Mutating a minibinder against a Geodermatophilus ester cyclase

The target was an ester cyclase from Geodermatophilus: MSEAVFRAHIEQIWNDQDPAGIERFIARTYRGHDPAEPETIVGVDGYKEHFRVLTTAFPDMRITIEETLGVADRVTARWFVEATHRGDFGGIPPTGVRVRVQGISVVRIASRQLVEEHGITDALGLMRQLGVVPGTVRPPSILV

The starting design was a 63-residue minibinder: MSEEEFERNQFLFLSAYLLVKSGASDEVIEEVFGRMSPEFLRFMKENYGEFFEKYFGRFPFFS

The two are predicted to dock like this:
Amino acid sequence: MSEAVFRAHIEQIWNDQDPAGIERFIARTYRGHDPAEPETIVGVDGYKEHFRVLTTAFPDMRITIEETLGVADRVTARWFVEATHRGDFGGIPPTGVRVRVQGISVVRIASRQLVEEHGITDALGLMRQLGVVPGTVRPPSILV
Amino acid sequence: MSEEEFERNQFLFLSAYLLVKSGASDEVIEEVFGRMSPEFLRFMKENYGEFFEKYFGRFPFFS
Repeated sequence: MSEAVFRAHIEQIWNDQDPAGIERFIARTYRGHDPAEPETIVGVDGYKEHFRVLTTAFPDMRITIEETLGVADRVTARWFVEATHRGDFGGIPPTGVRVRVQGISVVRIASRQLVEEHGITDALGLMRQLGVVPGTVRPPSILV
Repeated sequence: MSEEEFERNQFLFLSAYLLVKSGASDEVIEEVFGRMSPEFLRFMKENYGEFFEKYFGRFPFFS
């Protein structure tokens, strides 16, 4: 059940790029955490801004879920995103580069909505693919 | 261990780490550990012992 909610929110919000899914799947109390993000994503409004930033920079983004595991009210998921850098991304002008970025998310689900999320996104790998950092910089060792 | 088996255990391990960060109960975290191979757990303890002890040292499976 919770795994189905996780998969459905990815499909409607991110793959179909239907922002009505944000109202449907994201709790008013939502908090999203990722070390690659400078600030906690807060509530529906914060999630909408996050969605706007990413879909502006990567309008053709598509997320593939590779595996999930549900335990109690938690879902953990391994995924990757494929996209083309076609818009401004944190001050980086569009490069036209096609990227593939991996990540893992753990979400807490209540009343069929995401309440809290903790993620790890390969942000260094993304920056390397965009040509913003030298190719000699290695990813964090936590992902061995 | 096969590449596929290694990837699954790596996913489970990082999931356990994120479950700790999310404040999940020990019962939830232990269930995830129960799905990992003993061989992979020994590998992680031997090669990343400080990280392992910091986040998972309270669980008896890792002595």

The site lay mainly on the target's strands, where hydrophobic L69, V71, I104, V106 and I120 sat among polar E67, R74, T76, R78 and H118. The binder laid its first helix across this surface, while its second helix covered target L69 and V71. Every structure and outcome here came from computation, not from an assay. Each design was made from the best one so far, the incumbent, and compared with it; all mutations were in the binder.

The first design was F11->W, in the first helix, where the phenylalanine rested against target E67, T68, T76, A77, R78 and I104. Predicted binding was enhanced, and this became the incumbent. The tryptophan kept those neighbours, reached target L69, and hydrogen bonded to T76 and the backbone of A77. A larger ring carrying an NH group probably suited this partly polar patch.

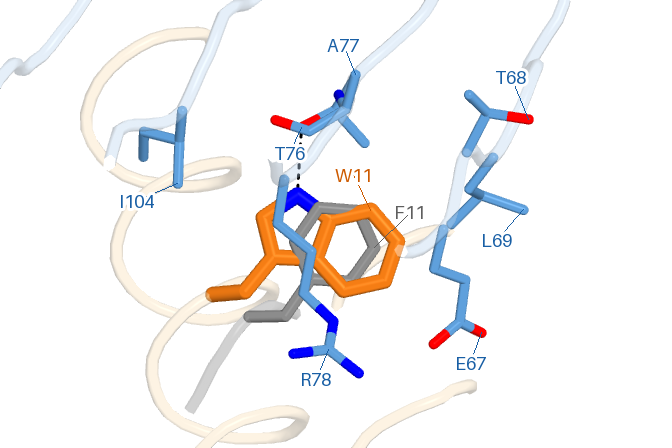
F11->W, with the old side chain gray, the new one orange, and target E67, T68, L69, T76, A77, R78 and I104 blue. Dashes in these pictures mark polar contacts in a single prediction; some don't hold up in repeat predictions, and the text doesn't count them.

L14->R, a turn along the helix, replaced a leucine that touched target I104 and I142. According to the model, it likely improved binding, and it was carried forward with W11. The arginine lay along target I104, I120 and L143 and hydrogen bonded to the backbone of I142, in the C-terminal loop. Binder Y17 also gained contact with target L143, and binder M44 and Y48 with I142, suggesting that the arginine helped hold that loop against the binder.

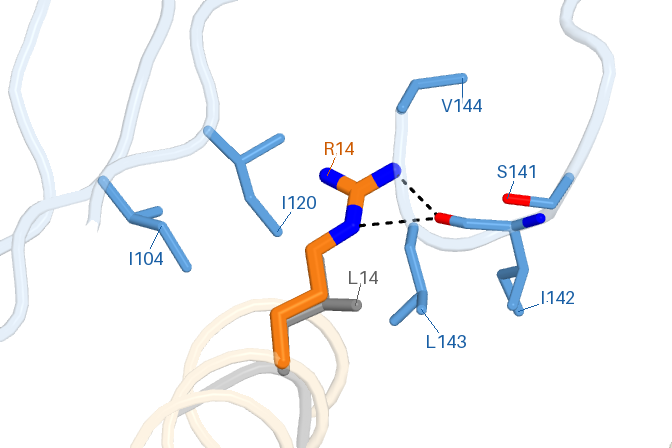
L14->R beside target I104, I120, I142 and L143.

S22->T altered a first-helix serine that hydrogen bonded to target R74 and touched H118. The prediction flagged a loss of affinity, so the serine stayed. Threonine kept both interactions, but binder L18 lost contact with target I104. The extra methyl may have shifted how the helix sat.

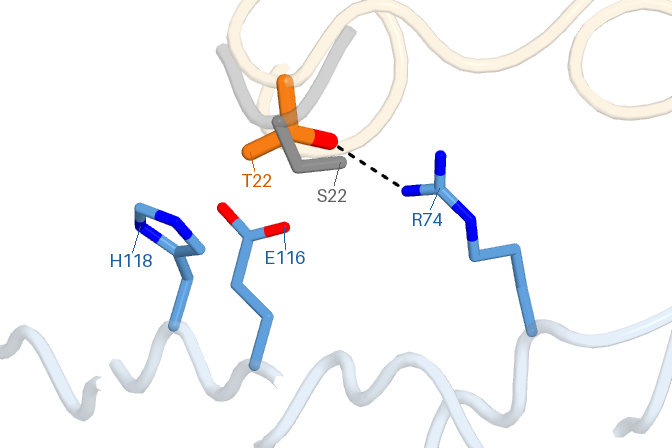
S22->T beside target R74, E116 and H118.

W11->A removed the ring that spanned the target patch around T76, A77 and I104. The computed verdict was far worse, and the binder could no longer be placed reliably. A methyl group presumably could replace neither the indole's buried surface nor its hydrogen bonding.

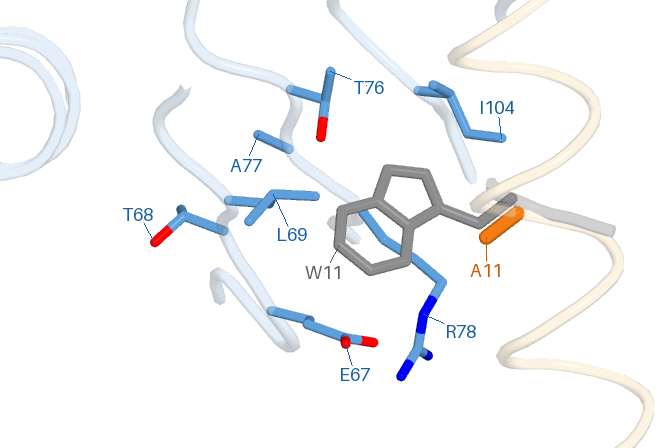
W11->A with target E67 to L69, T76 to R78 and I104.

V32->A trimmed a second-helix valine that only grazed target L69 and V71. With this mutation, affinity was expected to fall sharply, and no dependable binding arrangement emerged. Such light contacts did not explain the loss; the valine may have supported the packing of the binder's own helices.

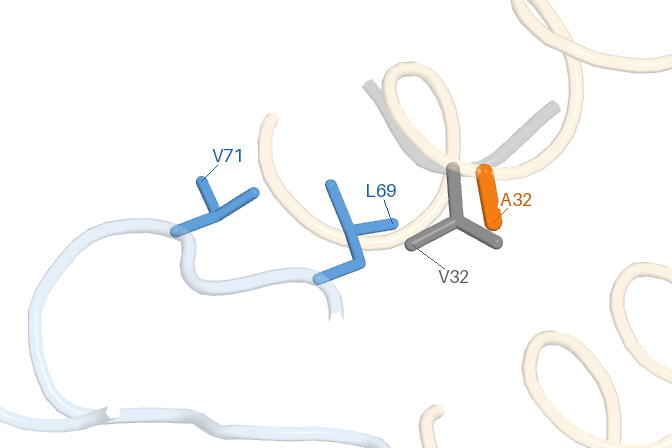
V32->A near target L69 and V71.

R35->Y exchanged a second-helix arginine that leaned on target L69. Modelled binding was essentially unaffected, and the incumbent stood. Tyrosine also lay against L69, although binder R14 lost contact with target I120. The ring could apparently cover the leucine about as well as the arginine's aliphatic stem had.

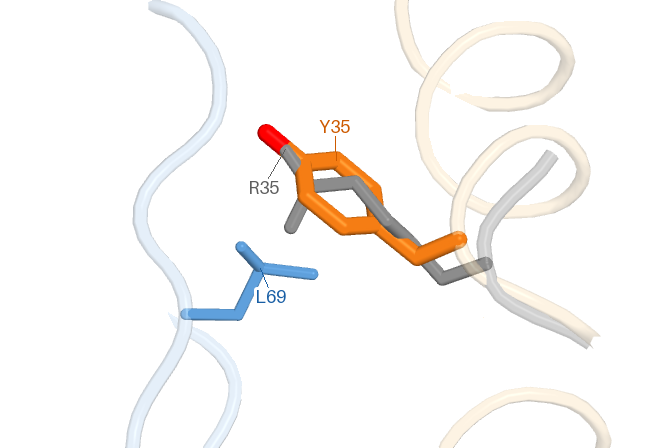
R35->Y beside target L69.

W11->L + R35->K changed both the tryptophan bonded to target T76 and A77 and the arginine on target L69. The model indicated much weaker binding and gave no trustworthy placement. The mutations were not separated, but the earlier alanine result cast suspicion on position 11, where leucine offered neither a broad ring nor a side-chain hydrogen bond donor.

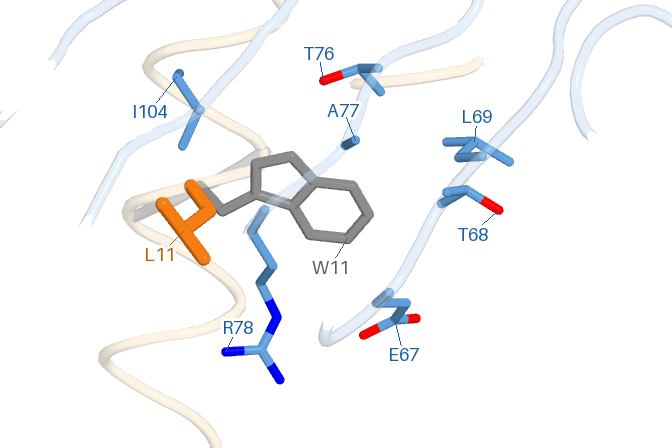
W11->L, laid onto the earlier design's pose, with target E67 to L69, T76 to R78 and I104.

R14->G removed the side chain that touched target I104, I120 and L143 and bonded to the backbone of I142. This registered as a predicted loss of affinity. Glycine scarcely reached target I104, and binder Y17, M44 and Y48 lost the loop contacts that had arrived with the arginine. That supported the idea of R14 as a tether for the loop, though glycine may also have loosened the helix.

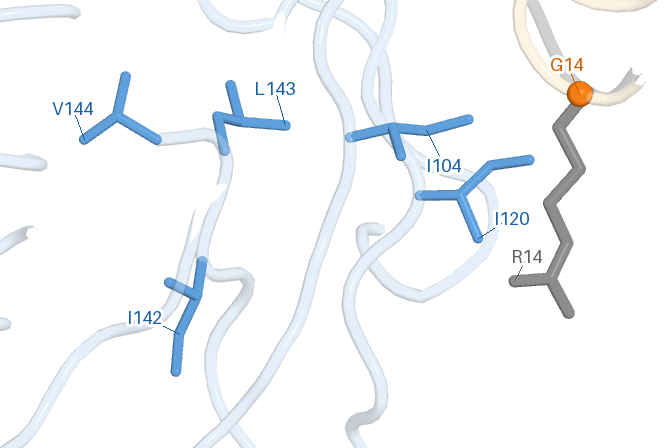
R14->G with target I104, I120, I142, L143 and V144.

R8->Y + L18->M changed two first-helix residues: R8 formed a salt bridge with target E67, and L18 nestled among target I104, V106, H118 and I120. The model's call was far worse. Tyrosine still touched E67, without the salt bridge; methionine kept the leucine's neighbours and added target G119; and binder R14 lost target I120. Either the missing charge or the more flexible methionine could have been costly, and this design alone could not distinguish them.

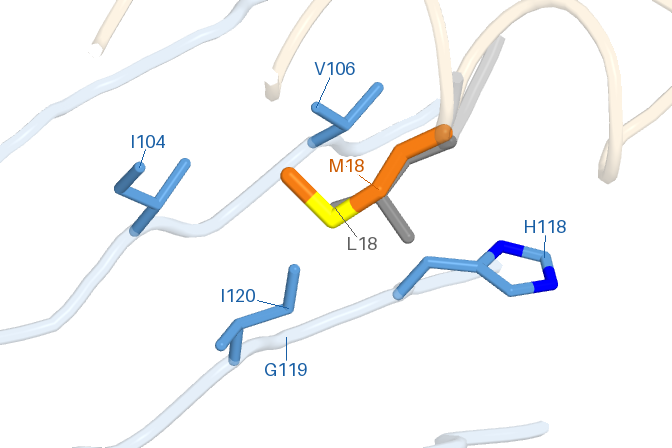
L18->M among target I104, V106, H118, G119 and I120.

W11->D put a short acid in place of the ring lying between target E67, R78 and I104. Affinity was predicted to drop steeply, and the model settled on no convincing complex. Besides giving up the ring's packing, aspartate would probably have brought a partly buried negative charge close to target E67.

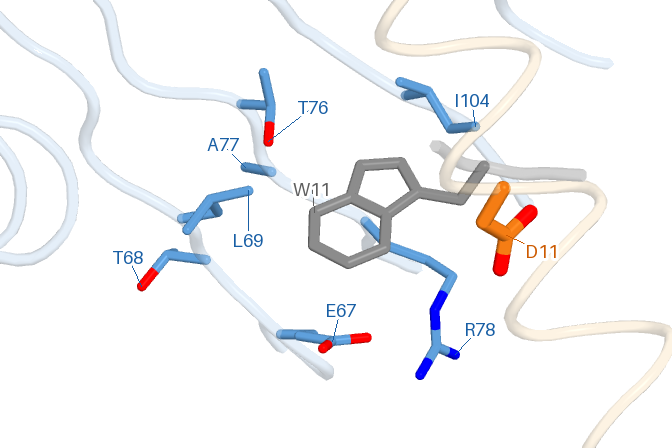
W11->D with target E67 to L69, T76 to R78 and I104.

S15->D replaced a small first-helix residue that sat against target T76 and hydrogen bonded to it. Computed binding was greatly diminished, leaving no reliable structure to inspect. The serine lay between binder W11 and L18 on the contact face, where there was probably too little room or water for a carboxylate.

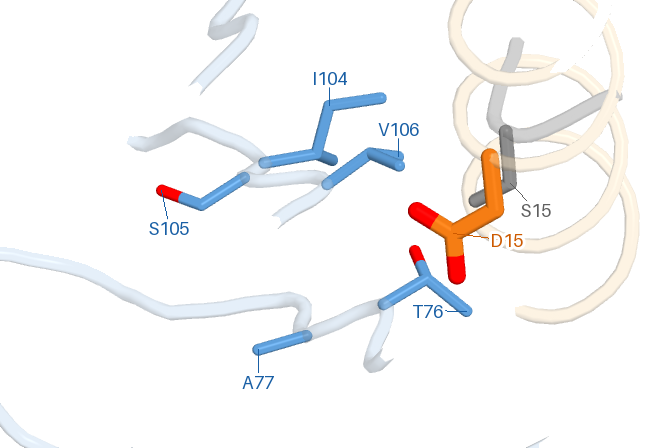
S15->D, laid onto the earlier design's pose, with target T76, A77, I104, S105 and V106.

E31->D shortened a second-helix glutamate that touched target V71. Going by the model, it likely had little effect on binding, and it was not kept. Aspartate preserved both the charge and the contact with V71, so the extra methylene seemed dispensable.

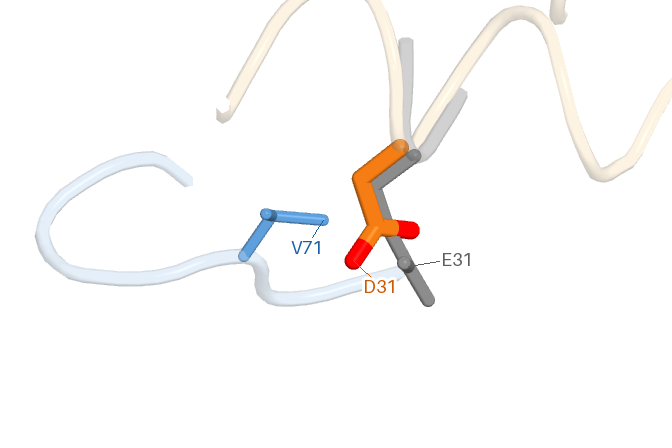
E31->D beside target V71.

F51->M replaced a fourth-helix phenylalanine resting on target L143. The prediction signalled no real change in affinity, and the incumbent remained. Methionine made no persistent contact with the target, and binder R14 lost target I120, which suggested that neither lost contact contributed much.

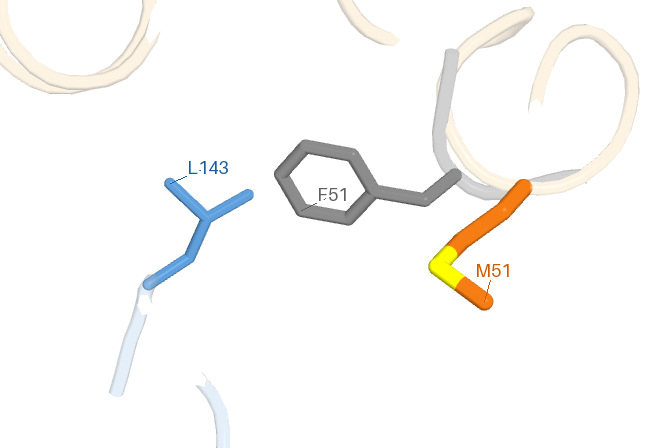
F51->M near target L143.

R8->Y then came alone, replacing the arginine that lay against target E67 and paired with its charge. The computed call was about the same, so R8 stayed. Tyrosine kept the packing without the salt bridge, and binder M44 lost target I142. The charge pair therefore seemed replaceable, and the large loss with R8->Y + L18->M now pointed to the methionine, alone or in combination. Branched leucine probably fitted its hollow better, even though methionine had reached further.

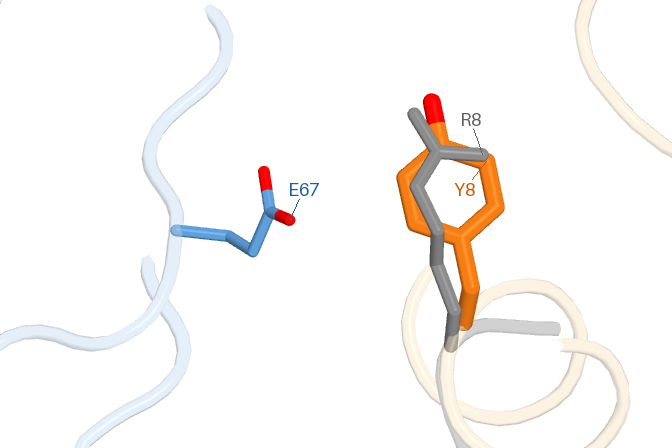
R8->Y beside target E67.

R8->S put a much smaller residue in place of the same arginine on target E67. In this case affinity was expected to decrease. Serine hydrogen bonded to E67 but no longer packed against it, and binder R14 lost target I120. Taken with the tyrosine result, this suggested that covering E67 mattered more than making a polar bond to it.

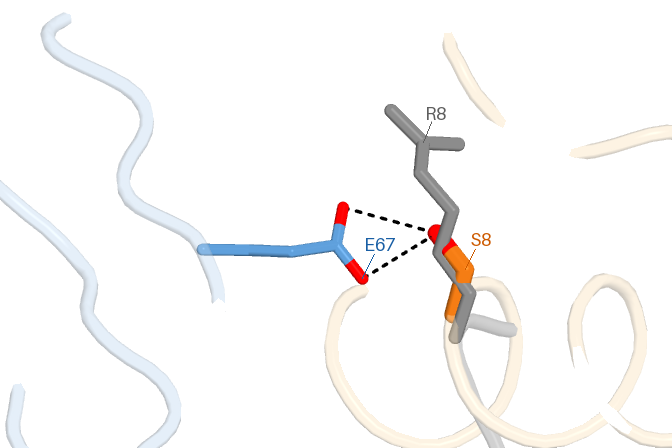
R8->S beside target E67.

W11->H + Y48->W changed the tryptophan over target T76 and A77, together with a binder loop tyrosine that touched target I142. Predicted binding was much reduced, and the binder's position became uncertain. Histidine, though aromatic and able to donate a hydrogen bond, may have been too small for the patch, but a penalty from the bulkier residue at 48 could not be excluded.

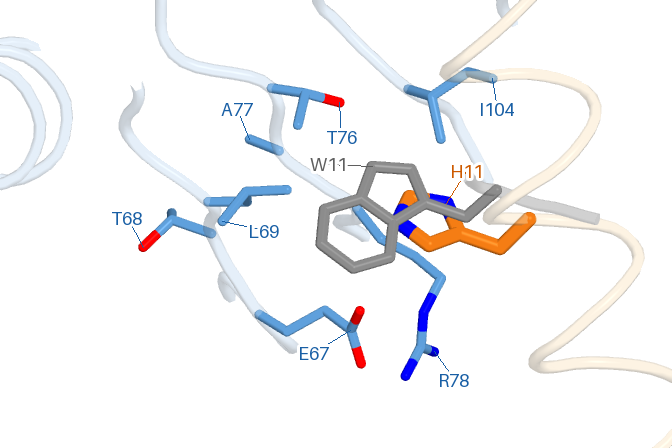
W11->H with target E67 to L69, T76 to R78 and I104.

E7->R + G49->P replaced a first-helix glutamate that just brushed target R78 and a fourth-helix glycine with no lasting target contact. The model pointed to stronger binding, and the design became the incumbent. R7 formed a salt bridge with target E66, despite lying near the like charge of R78. P49 stayed off the interface, and binder R14 lost contact with target L143. The new charge pair may have helped, as may a stiffer backbone at the proline; neither mutation was tried alone.

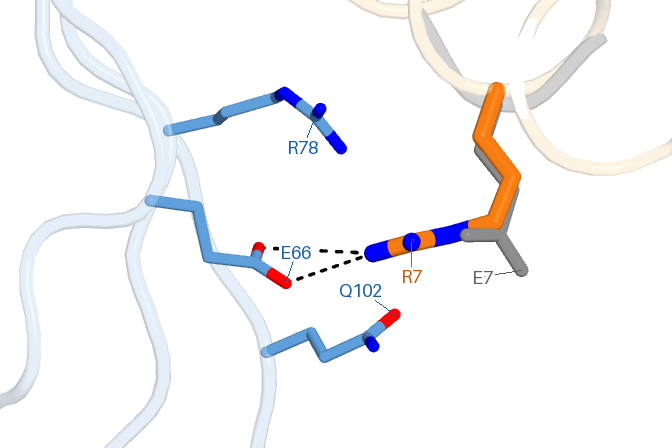
E7->R with target E66, R78 and Q102.

R35->K + F56->V changed the arginine on target L69 and a fourth-helix phenylalanine that made no consistent contact with the target. The pair was flagged as a predicted affinity loss and was dropped. Lysine still touched L69, valine remained off the interface, and binder R14 traded packing on target I120 for I142. Since position 35 had accepted tyrosine, poorer packing within the binder at 56 was plausible, but the contacts did not settle the cause.

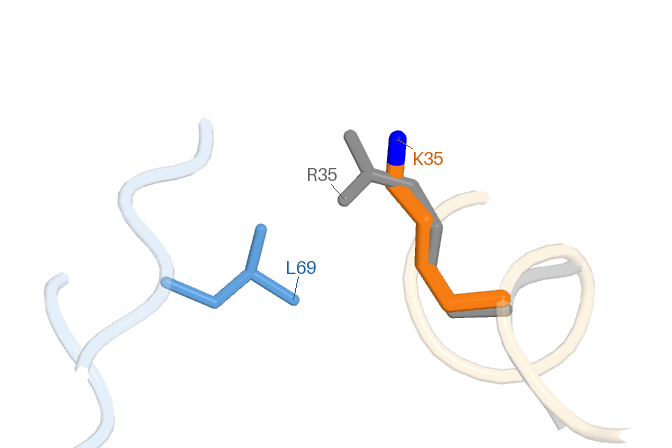
R35->K beside target L69.

W11->V put a small branched residue in place of the indole that stretched from target E67 to I104. Affinity was expected to fall a long way, and no credible docking remained. Like alanine, valine probably left most of the patch uncovered, and its side chain could not bond to target T76 or A77.

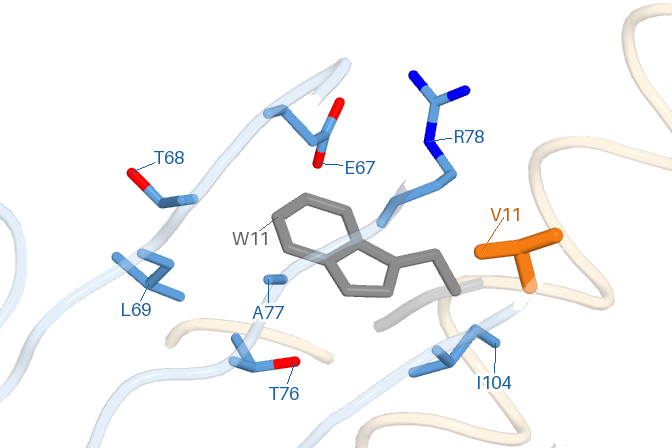
W11->V with target E67 to L69, T76 to R78 and I104.

The best design overall carried E7->R + F11->W + L14->R + G49->P. It was predicted to bind far better than the start, with a confidently modelled interface.

Its sequence was: MSEEEFRRNQWLFRSAYLLVKSGASDEVIEEVFGRMSPEFLRFMKENYPEFFEKYFGRFPFFS

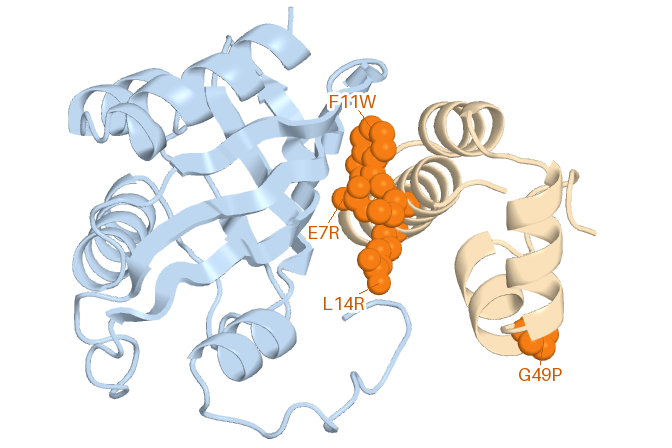
The whole final complex, with the target pale blue, the binder pale orange and the side chains that differ from the start as orange spheres.

Against this target, the predictions favored a helix laid across the strands and anchored by tryptophan at binder position 11, combining broad packing with hydrogen bonds to target T76 and A77. Phenylalanine served less well, and every design with alanine, valine, aspartate, leucine or histidine there fared far worse, the last two alongside another mutation. They favored arginine at 14, long enough to lie over target I104 and bond to the backbone of I142. Along the same face they preferred small serines at 15 and 22, apparently leucine at 18, and a large side chain at 8, arginine or tyrosine, over target E67. Arginine at 7, reaching target E66, and proline at 49 were favored as a pair.

The model tolerated aspartate at binder position 31, tyrosine at 35 and methionine at 51. It argued against an acid at 11 or 15, threonine at 22, and cutting back the side chains at 8, 11 or 14. It also favored keeping valine over alanine at 32, little as that residue touched the target.